User: How can a binder grip a site made largely of loops, where prolines and aromatic rings lie among exposed backbone groups and a few charges? The target is a MaoC-like domain-containing protein, and the binder is a 74-residue minibinder.

Target: MAHVRVFASVEELRAAVGEDLGPSPWLPVEQKRVDLFAEATGDHQWIHVDPEKAARGPFGGTIAHGYLTLSLIPALMPELMRVEGVRMGVNYGVNKVRFPAPVPVGSHLRASARISEVTEVDGGVQLVTQVTIEREGGTKPVCVAETVARFYL

Starting binder: SAEFNRRLELYSDLMHEMFDRAEEEGLTEDEFRELAAEYYYKDGRSEFFQSLGVSEDDFVDMMVEFYFEMPNVF

Here is the predicted structure of the unmutated complex.
Amino acid sequence: MAHVRVFASVEELRAAVGEDLGPSPWLPVEQKRVDLFAEATGDHQWIHVDPEKAARGPFGGTIAHGYLTLSLIPALMPELMRVEGVRMGVNYGVNKVRFPAPVPVGSHLRASARISEVTEVDGGVQLVTQVTIEREGGTKPVCVAETVARFYL
Amino acid sequence: SAEFNRRLELYSDLMHEMFDRAEEEGLTEDEFRELAAEYYYKDGRSEFFQSLGVSEDDFVDMMVEFYFEMPNVF
């Protein structure tokens, strides 16, 4: 299991551009979590929330929303890296995101990441990070995302 | 299981490929139904779908539902 990388300075962040981070521990995705996400977002499509109909569907059961998988990044990222001395962290956005494979309910997911860009901004730093989420037993990632975070020091 | 993963990957790969073609060509529902029927038989896959109890009509109807009626299935 990879150790959580701790960065004490912008110089350390820059030096780590291109370094592989992770993987994180496995995180289970159960039906209860998917149902809560459906309630929160209003996406109650049967492939996510109807186990009986989904059992007769293409995947043999329900699958998580792709957006749920993306939304797990804040829970997974702290297992990969931490920036010291941060007064305020901002989820500035995401760039390109893809969902190459579905997430069957009951899967375990983990993230790996690689910082691709470090830019100084007024009062802090902006990181562009390549995040890959995989499921246990899968051959393709379930989410590939380029995230943009700002850390004000 | 290995069999579960093969089913998952087959449907996932097939759906991505078919939906990409449909988007690129701007297919109507009728044109998409023809494309979905093509994919049902492609590479001998119809035997696999039939082993799961999935007829051509079932498959085509499901693909139409996913592509036209269900945003962000994945």

Reply: It has to cover nonpolar surface while giving buried polar groups hydrogen-bond partners. All structures and outcomes here are predictions, with no measurements behind them. Each design mutates the best binder so far, called the reference, and is compared with it.

User: What does R7→F/F66→Y/P71→H do? R7 in helix 1 hydrogen-bonds to the backbone of target G57 and P58. F66 in helix 4 touches target W46, I47 and P58, and the loop backbone at P71 bonds to target Q45.

Reply: The design ranks far lower and is dropped. Its placement is too uncertain to read contacts from. Phenylalanine cannot replace arginine's hydrogen bonds, but any of the mutations could be responsible.

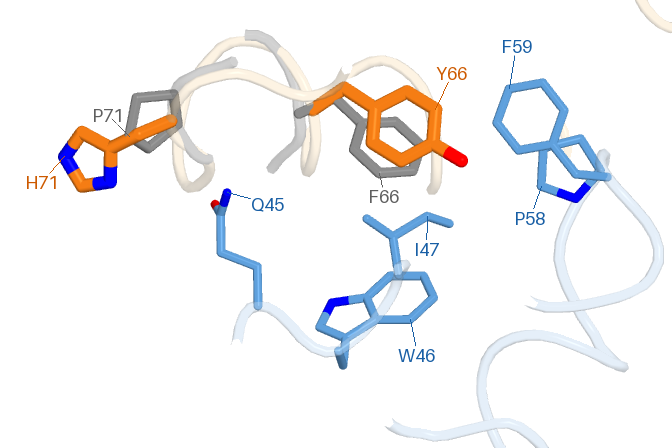
F66→Y/P71→H near target Q45, W46, I47 and P58, with old side chains gray, new ones orange and target residues blue. Dashes in these pictures mark polar contacts in a single prediction; the text follows the consensus of the predictions, so the two can differ.

User: And Y11→M/S12→A/M62→W? In helix 1, Y11 touches target P58 and F59, while S12 meets target P102 and bonds to the P100 backbone. M62 in helix 4 rests against target W46.

Reply: This is expected to be a stronger binder and becomes the reference. M11 and A12 keep the packing, without serine's bond, while W62 lies over target G57 and P58. A broad ring may suit that loop, though its contribution is not isolated.

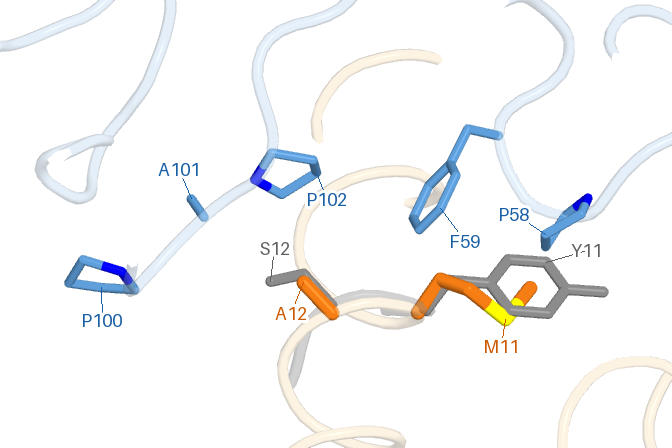
Y11→M/S12→A beside target P58, F59, P100 and P102.

User: What about L8→F? This helix 1 leucine sits among target F59, P102 and P104.

Reply: It is inferior by the score, so leucine stays. F8 also reaches target I63, but binder F74 loses contact with target F59. The larger ring may crowd a shared space.

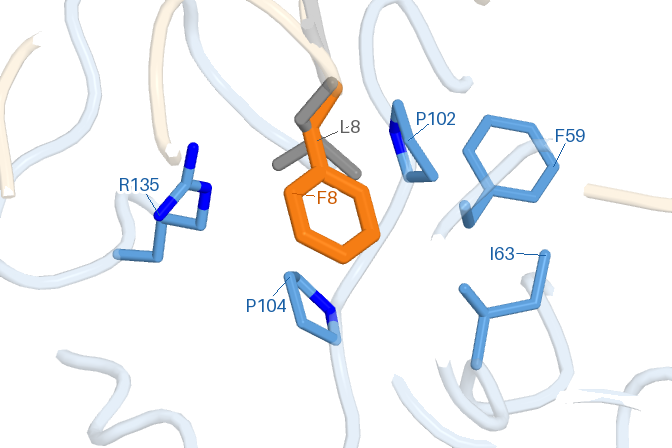
L8→F among target F59, I63, P102 and P104.

User: How does F4→Q/A12→S fare? F4 in helix 1 touches target P104, and A12 touches target P102.

Reply: The rank is about the same, and the reference stands. Q4 has no lasting contact, and S12 meets target P102 without regaining its bond. Neither F4 nor the alanine seems essential.

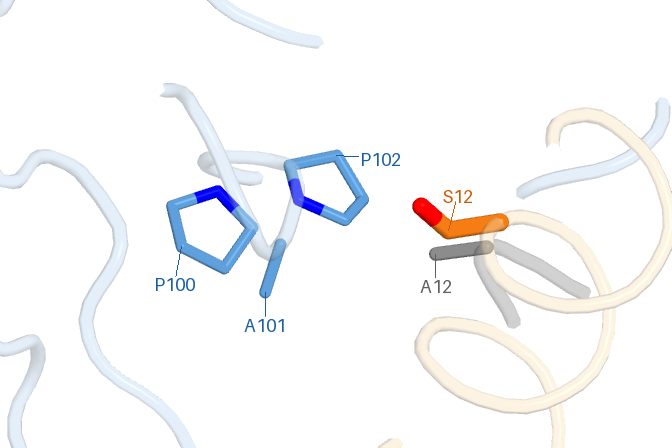
A12→S beside target P100, A101 and P102.

User: What happens with W62→V, where the ring covers target G57 and P58?

Reply: The mutation is predicted to destabilize the complex, so tryptophan remains. V62 touches target W46 and P58, and binder R7 loses its bonds to the target backbone, among other shifts. The large ring probably helps seat the binder on this loop.

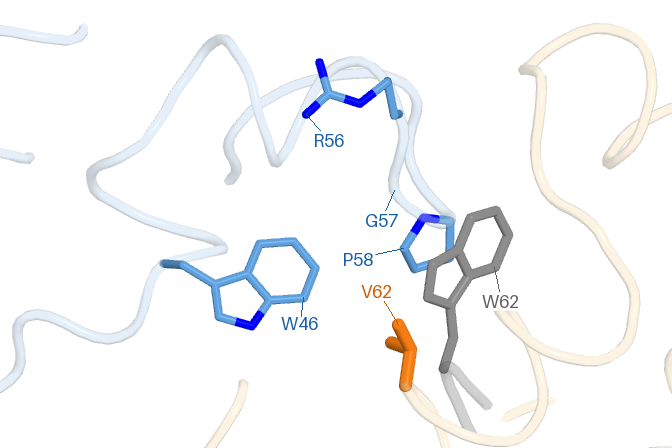
W62→V near target W46, G57 and P58.

User: And H16→Y? This helix 1 histidine bonds to the backbone of target F99 and leans on P100.

Reply: It ranks higher and is carried forward. Y16 keeps both interactions. Elsewhere, binder E9 and N72 gain hydrogen bonds to target K140 and Q45, while others disappear. Tyrosine's longer reach may allow a better overall fit.

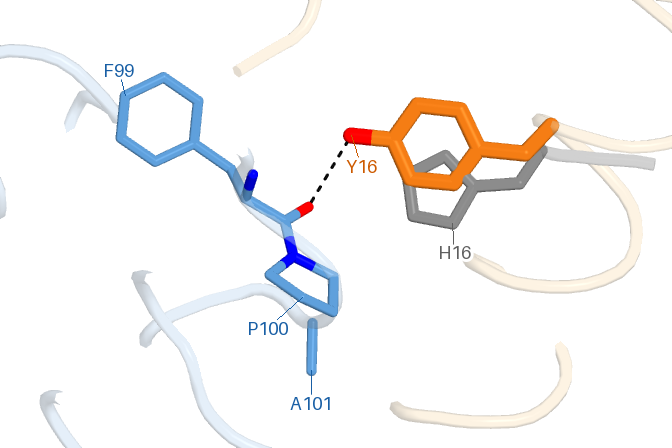
H16→Y against target F99 and P100.

User: What of N72→G/V73→E in the binder's terminal loop? The N72 backbone bonds to target Q45, and V73 only grazes target I47, H48 and I63.

Reply: A weaker binder is expected, and neither mutation is kept. G72 loses the bond, and E73 touches target Y67 but lies near target D43. Charge repulsion and glycine's flexibility could both contribute.

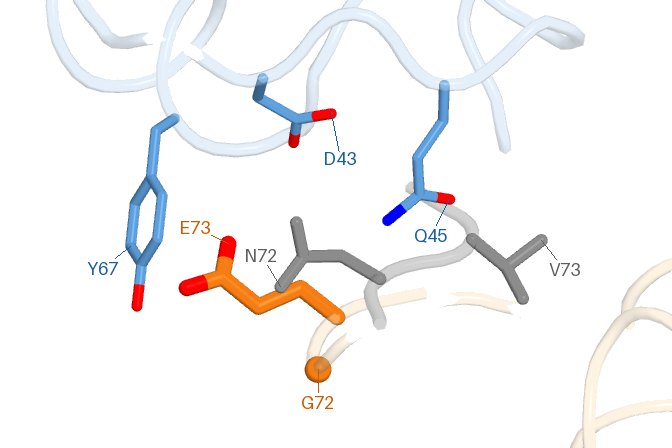
N72→G/V73→E near target D43, Q45 and Y67, with the old binder overlaid on the new pose.

User: What about Y16→F? The tyrosine bonds to the backbone of target F99 and covers P100.

Reply: This design ranks lower, so tyrosine stays. F16 still covers target P100 but loses the bond. Since histidine and tyrosine both make it, a donor on the ring appears valuable.

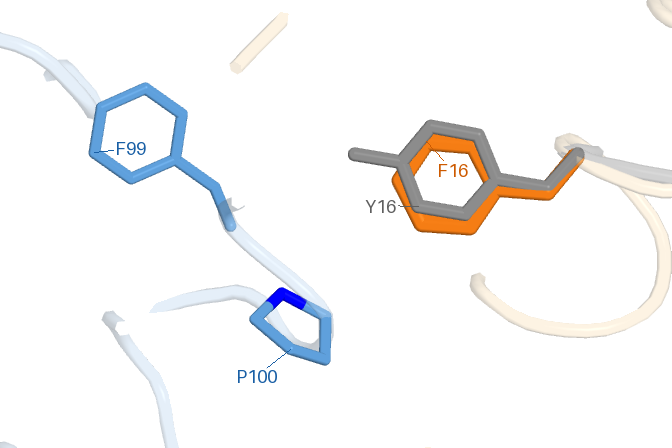
Y16→F beside target F99 and P100.

User: And R45→N/F66→L? Binder R45 in helix 3 has no persistent target contact, while F66 now touches target I47, P58 and F59.

Reply: The pair is superior by the score and becomes the reference. N45 remains uninvolved, and L66 touches only target P58. However, binder W62 now packs against target R56 and bonds to its backbone, and binder E65 forms a salt bridge with target K53. The smaller leucine may let helix 4 settle, though an effect of N45 cannot be excluded.

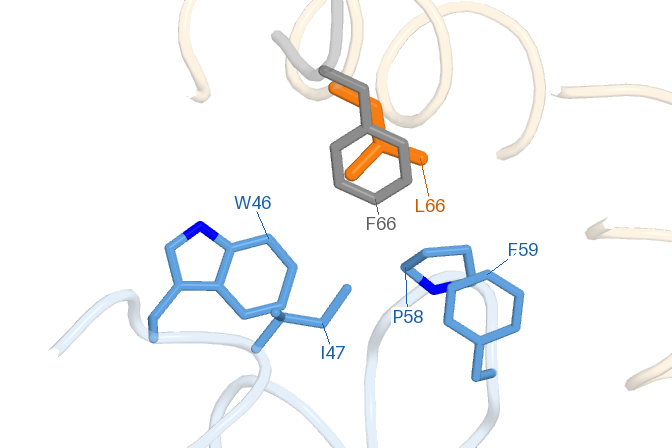
F66→L near target W46, I47, P58 and F59.

User: How about E9→R/D13→H/Y16→I in helix 1? E9 hydrogen-bonds to target T139 and K140, D13 forms a salt bridge with that lysine, and Y16 engages target F99 and P100.

Reply: Predicted binding is much weaker, and the design is discarded. R9 and I16 merely brush target T139 and P100, respectively, and H13 has no steady partner. Removing both acids near a lysine, along with tyrosine's bond, probably dismantles a polar network.

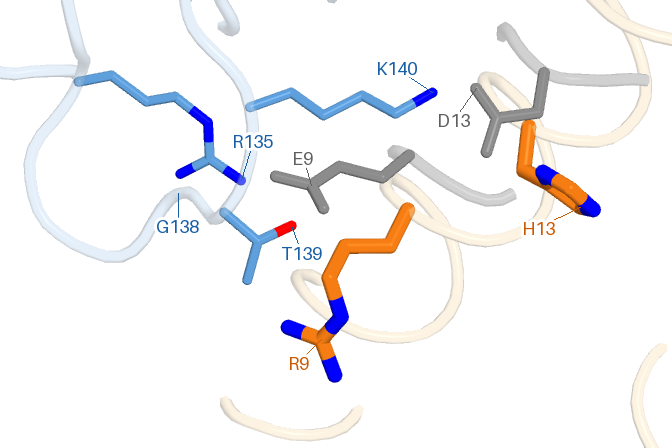
E9→R/D13→H facing target R135, T139 and K140.

User: What does N5→D do? This helix 1 asparagine hydrogen-bonds to target R135.

Reply: It is roughly level by the score and is not adopted. D5 forms a salt bridge with target R135 and touches G137. The cost of stripping water from the charges may offset their attraction.

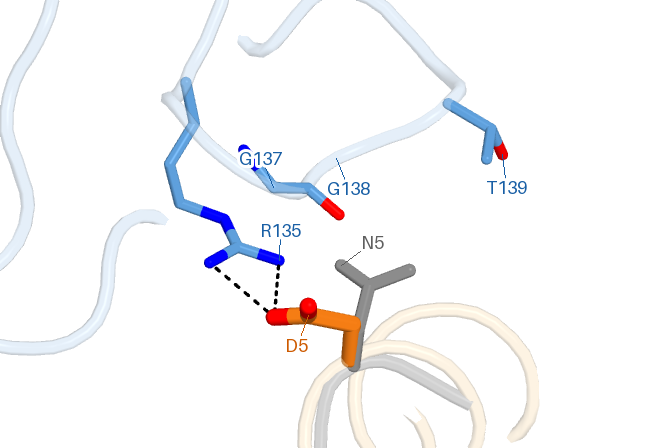
N5→D beside target R135 and G137.

User: And W62→Q/F74→V? W62 lies along target R56, G57 and P58, while F74 at the binder's tip contacts target F59, I63, A101 and P102.

Reply: Together they are predicted to destabilize the complex greatly, so the reference holds. Q62 keeps the backbone bond and much of the packing, but V74 gives up the ring's partners and touches only target F99. That suggests F74 matters, although both mutations may contribute.

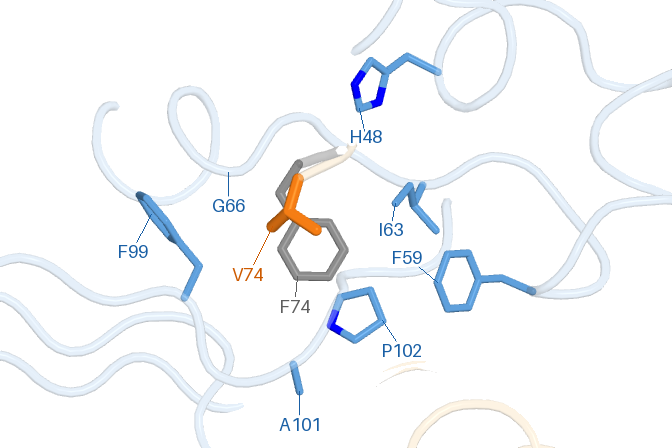
F74→V among target F59, I63, F99, A101 and P102.

User: What about N72→H, where the binder backbone bonds to target Q45?

Reply: The rank hardly moves, and asparagine stays. H72 keeps that bond and adds others to target D43 and Q45. These may simply replace bonds to water.

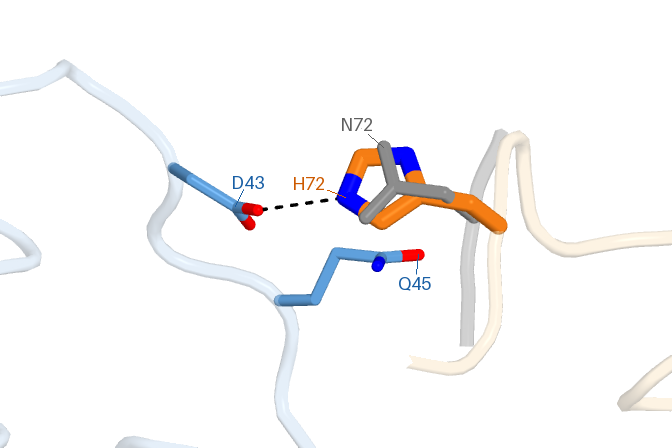
N72→H beside target D43 and Q45.

User: How does L8→P fare, replacing the leucine against target F59, P102 and P104?

Reply: Expected binding is about the same, and leucine is retained. Of those partners, P8 keeps only P104, while binder F4 gains target G106 and S107. Proline usually strains a helix, and the contacts do not clearly explain this tolerance.

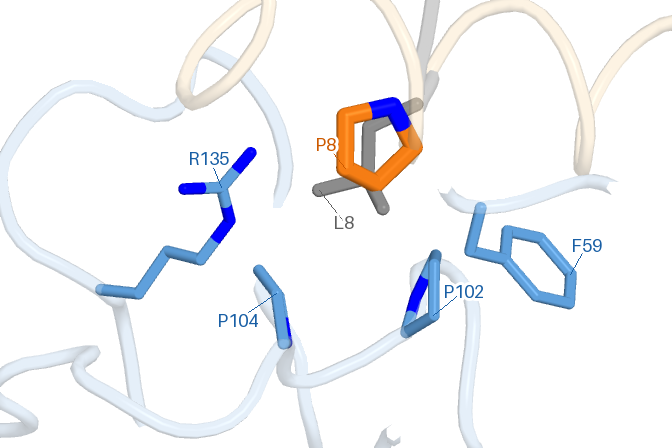
L8→P near target F59, P102 and P104.

User: And M11→I, where methionine rests on target P58 and F59?

Reply: It ranks alongside the reference, which is unchanged. I11 keeps both contacts, though binder L66 loses target P58. Either nonpolar shape seems adequate.

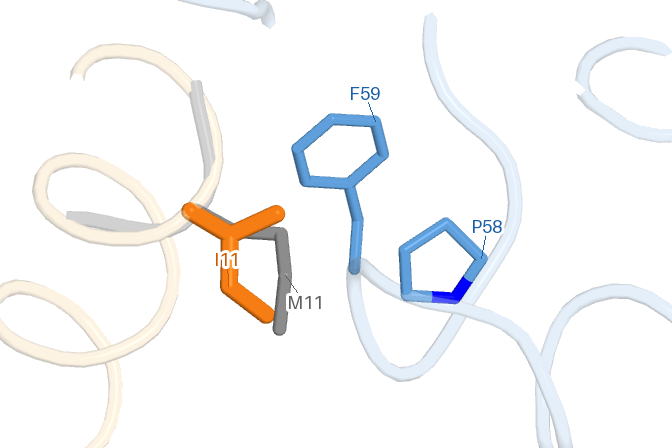
M11→I against target P58 and F59.

User: What happens with N5→V/A12→L/D13→T? N5 bonds to target R135, A12 touches target P102, and D13 pairs with target K140.

Reply: The design is far inferior by the score and is set aside. V5 loses its bond, L12 spreads over target A101 and P102, and T13 trades the salt bridge for a hydrogen bond. Binder E9 also loses target K140. Weakened polar pairing and crowding by leucine are both plausible causes.

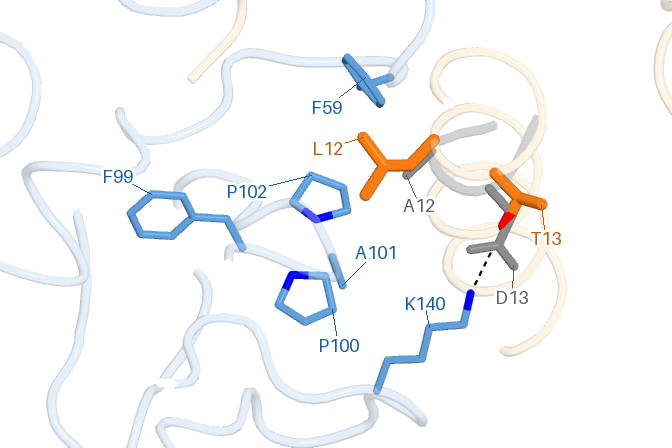
A12→L/D13→T near target A101, P102 and K140.

User: Which design is best overall, and what does this target want?

Reply: The best carries Y11→M/S12→A/H16→Y/R45→N/M62→W/F66→L. It ranks far higher than the start, with a confidently predicted interface.

Final binder: SAEFNRRLELMADLMYEMFDRAEEEGLTEDEFRELAAEYYYKDGNSEFFQSLGVSEDDFVDWMVELYFEMPNVF

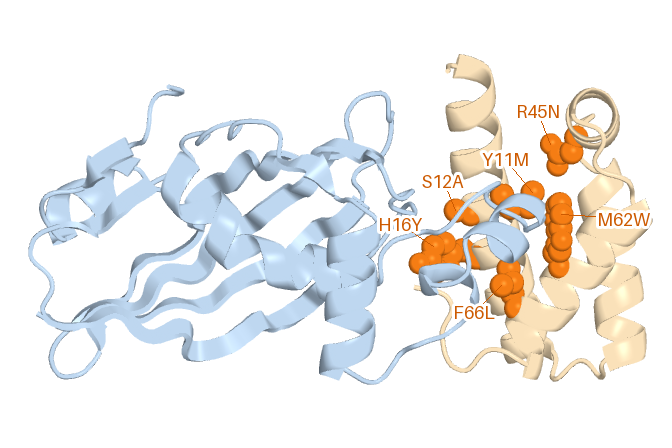
The final complex, with the target pale blue, the binder pale orange and side chains that differ from the start as orange spheres.

The predictions favor nonpolar cover for target P58, F59 and P102, supplied by binder L8, M11, A12, L66 and F74. Single mutations support tryptophan at binder position 62, along the target's R56 to P58 stretch, and tyrosine at position 16, bonding to the backbone of target F99.

Combined mutations suggest, less directly, keeping binder R7 for backbone bonds, the acids E9 and D13 by target T139 and K140, a small residue at position 12 and an aromatic ring at 74. Binder positions 4, 5, 11 and 72 tolerate some change.

The predictions disfavor phenylalanine at binder positions 8 and 16, valine at 62, and glycine at 72 combined with an acid near target D43. Extra contacts alone do not ensure a higher rank, so judge each side chain by what its neighbors gain or lose as well.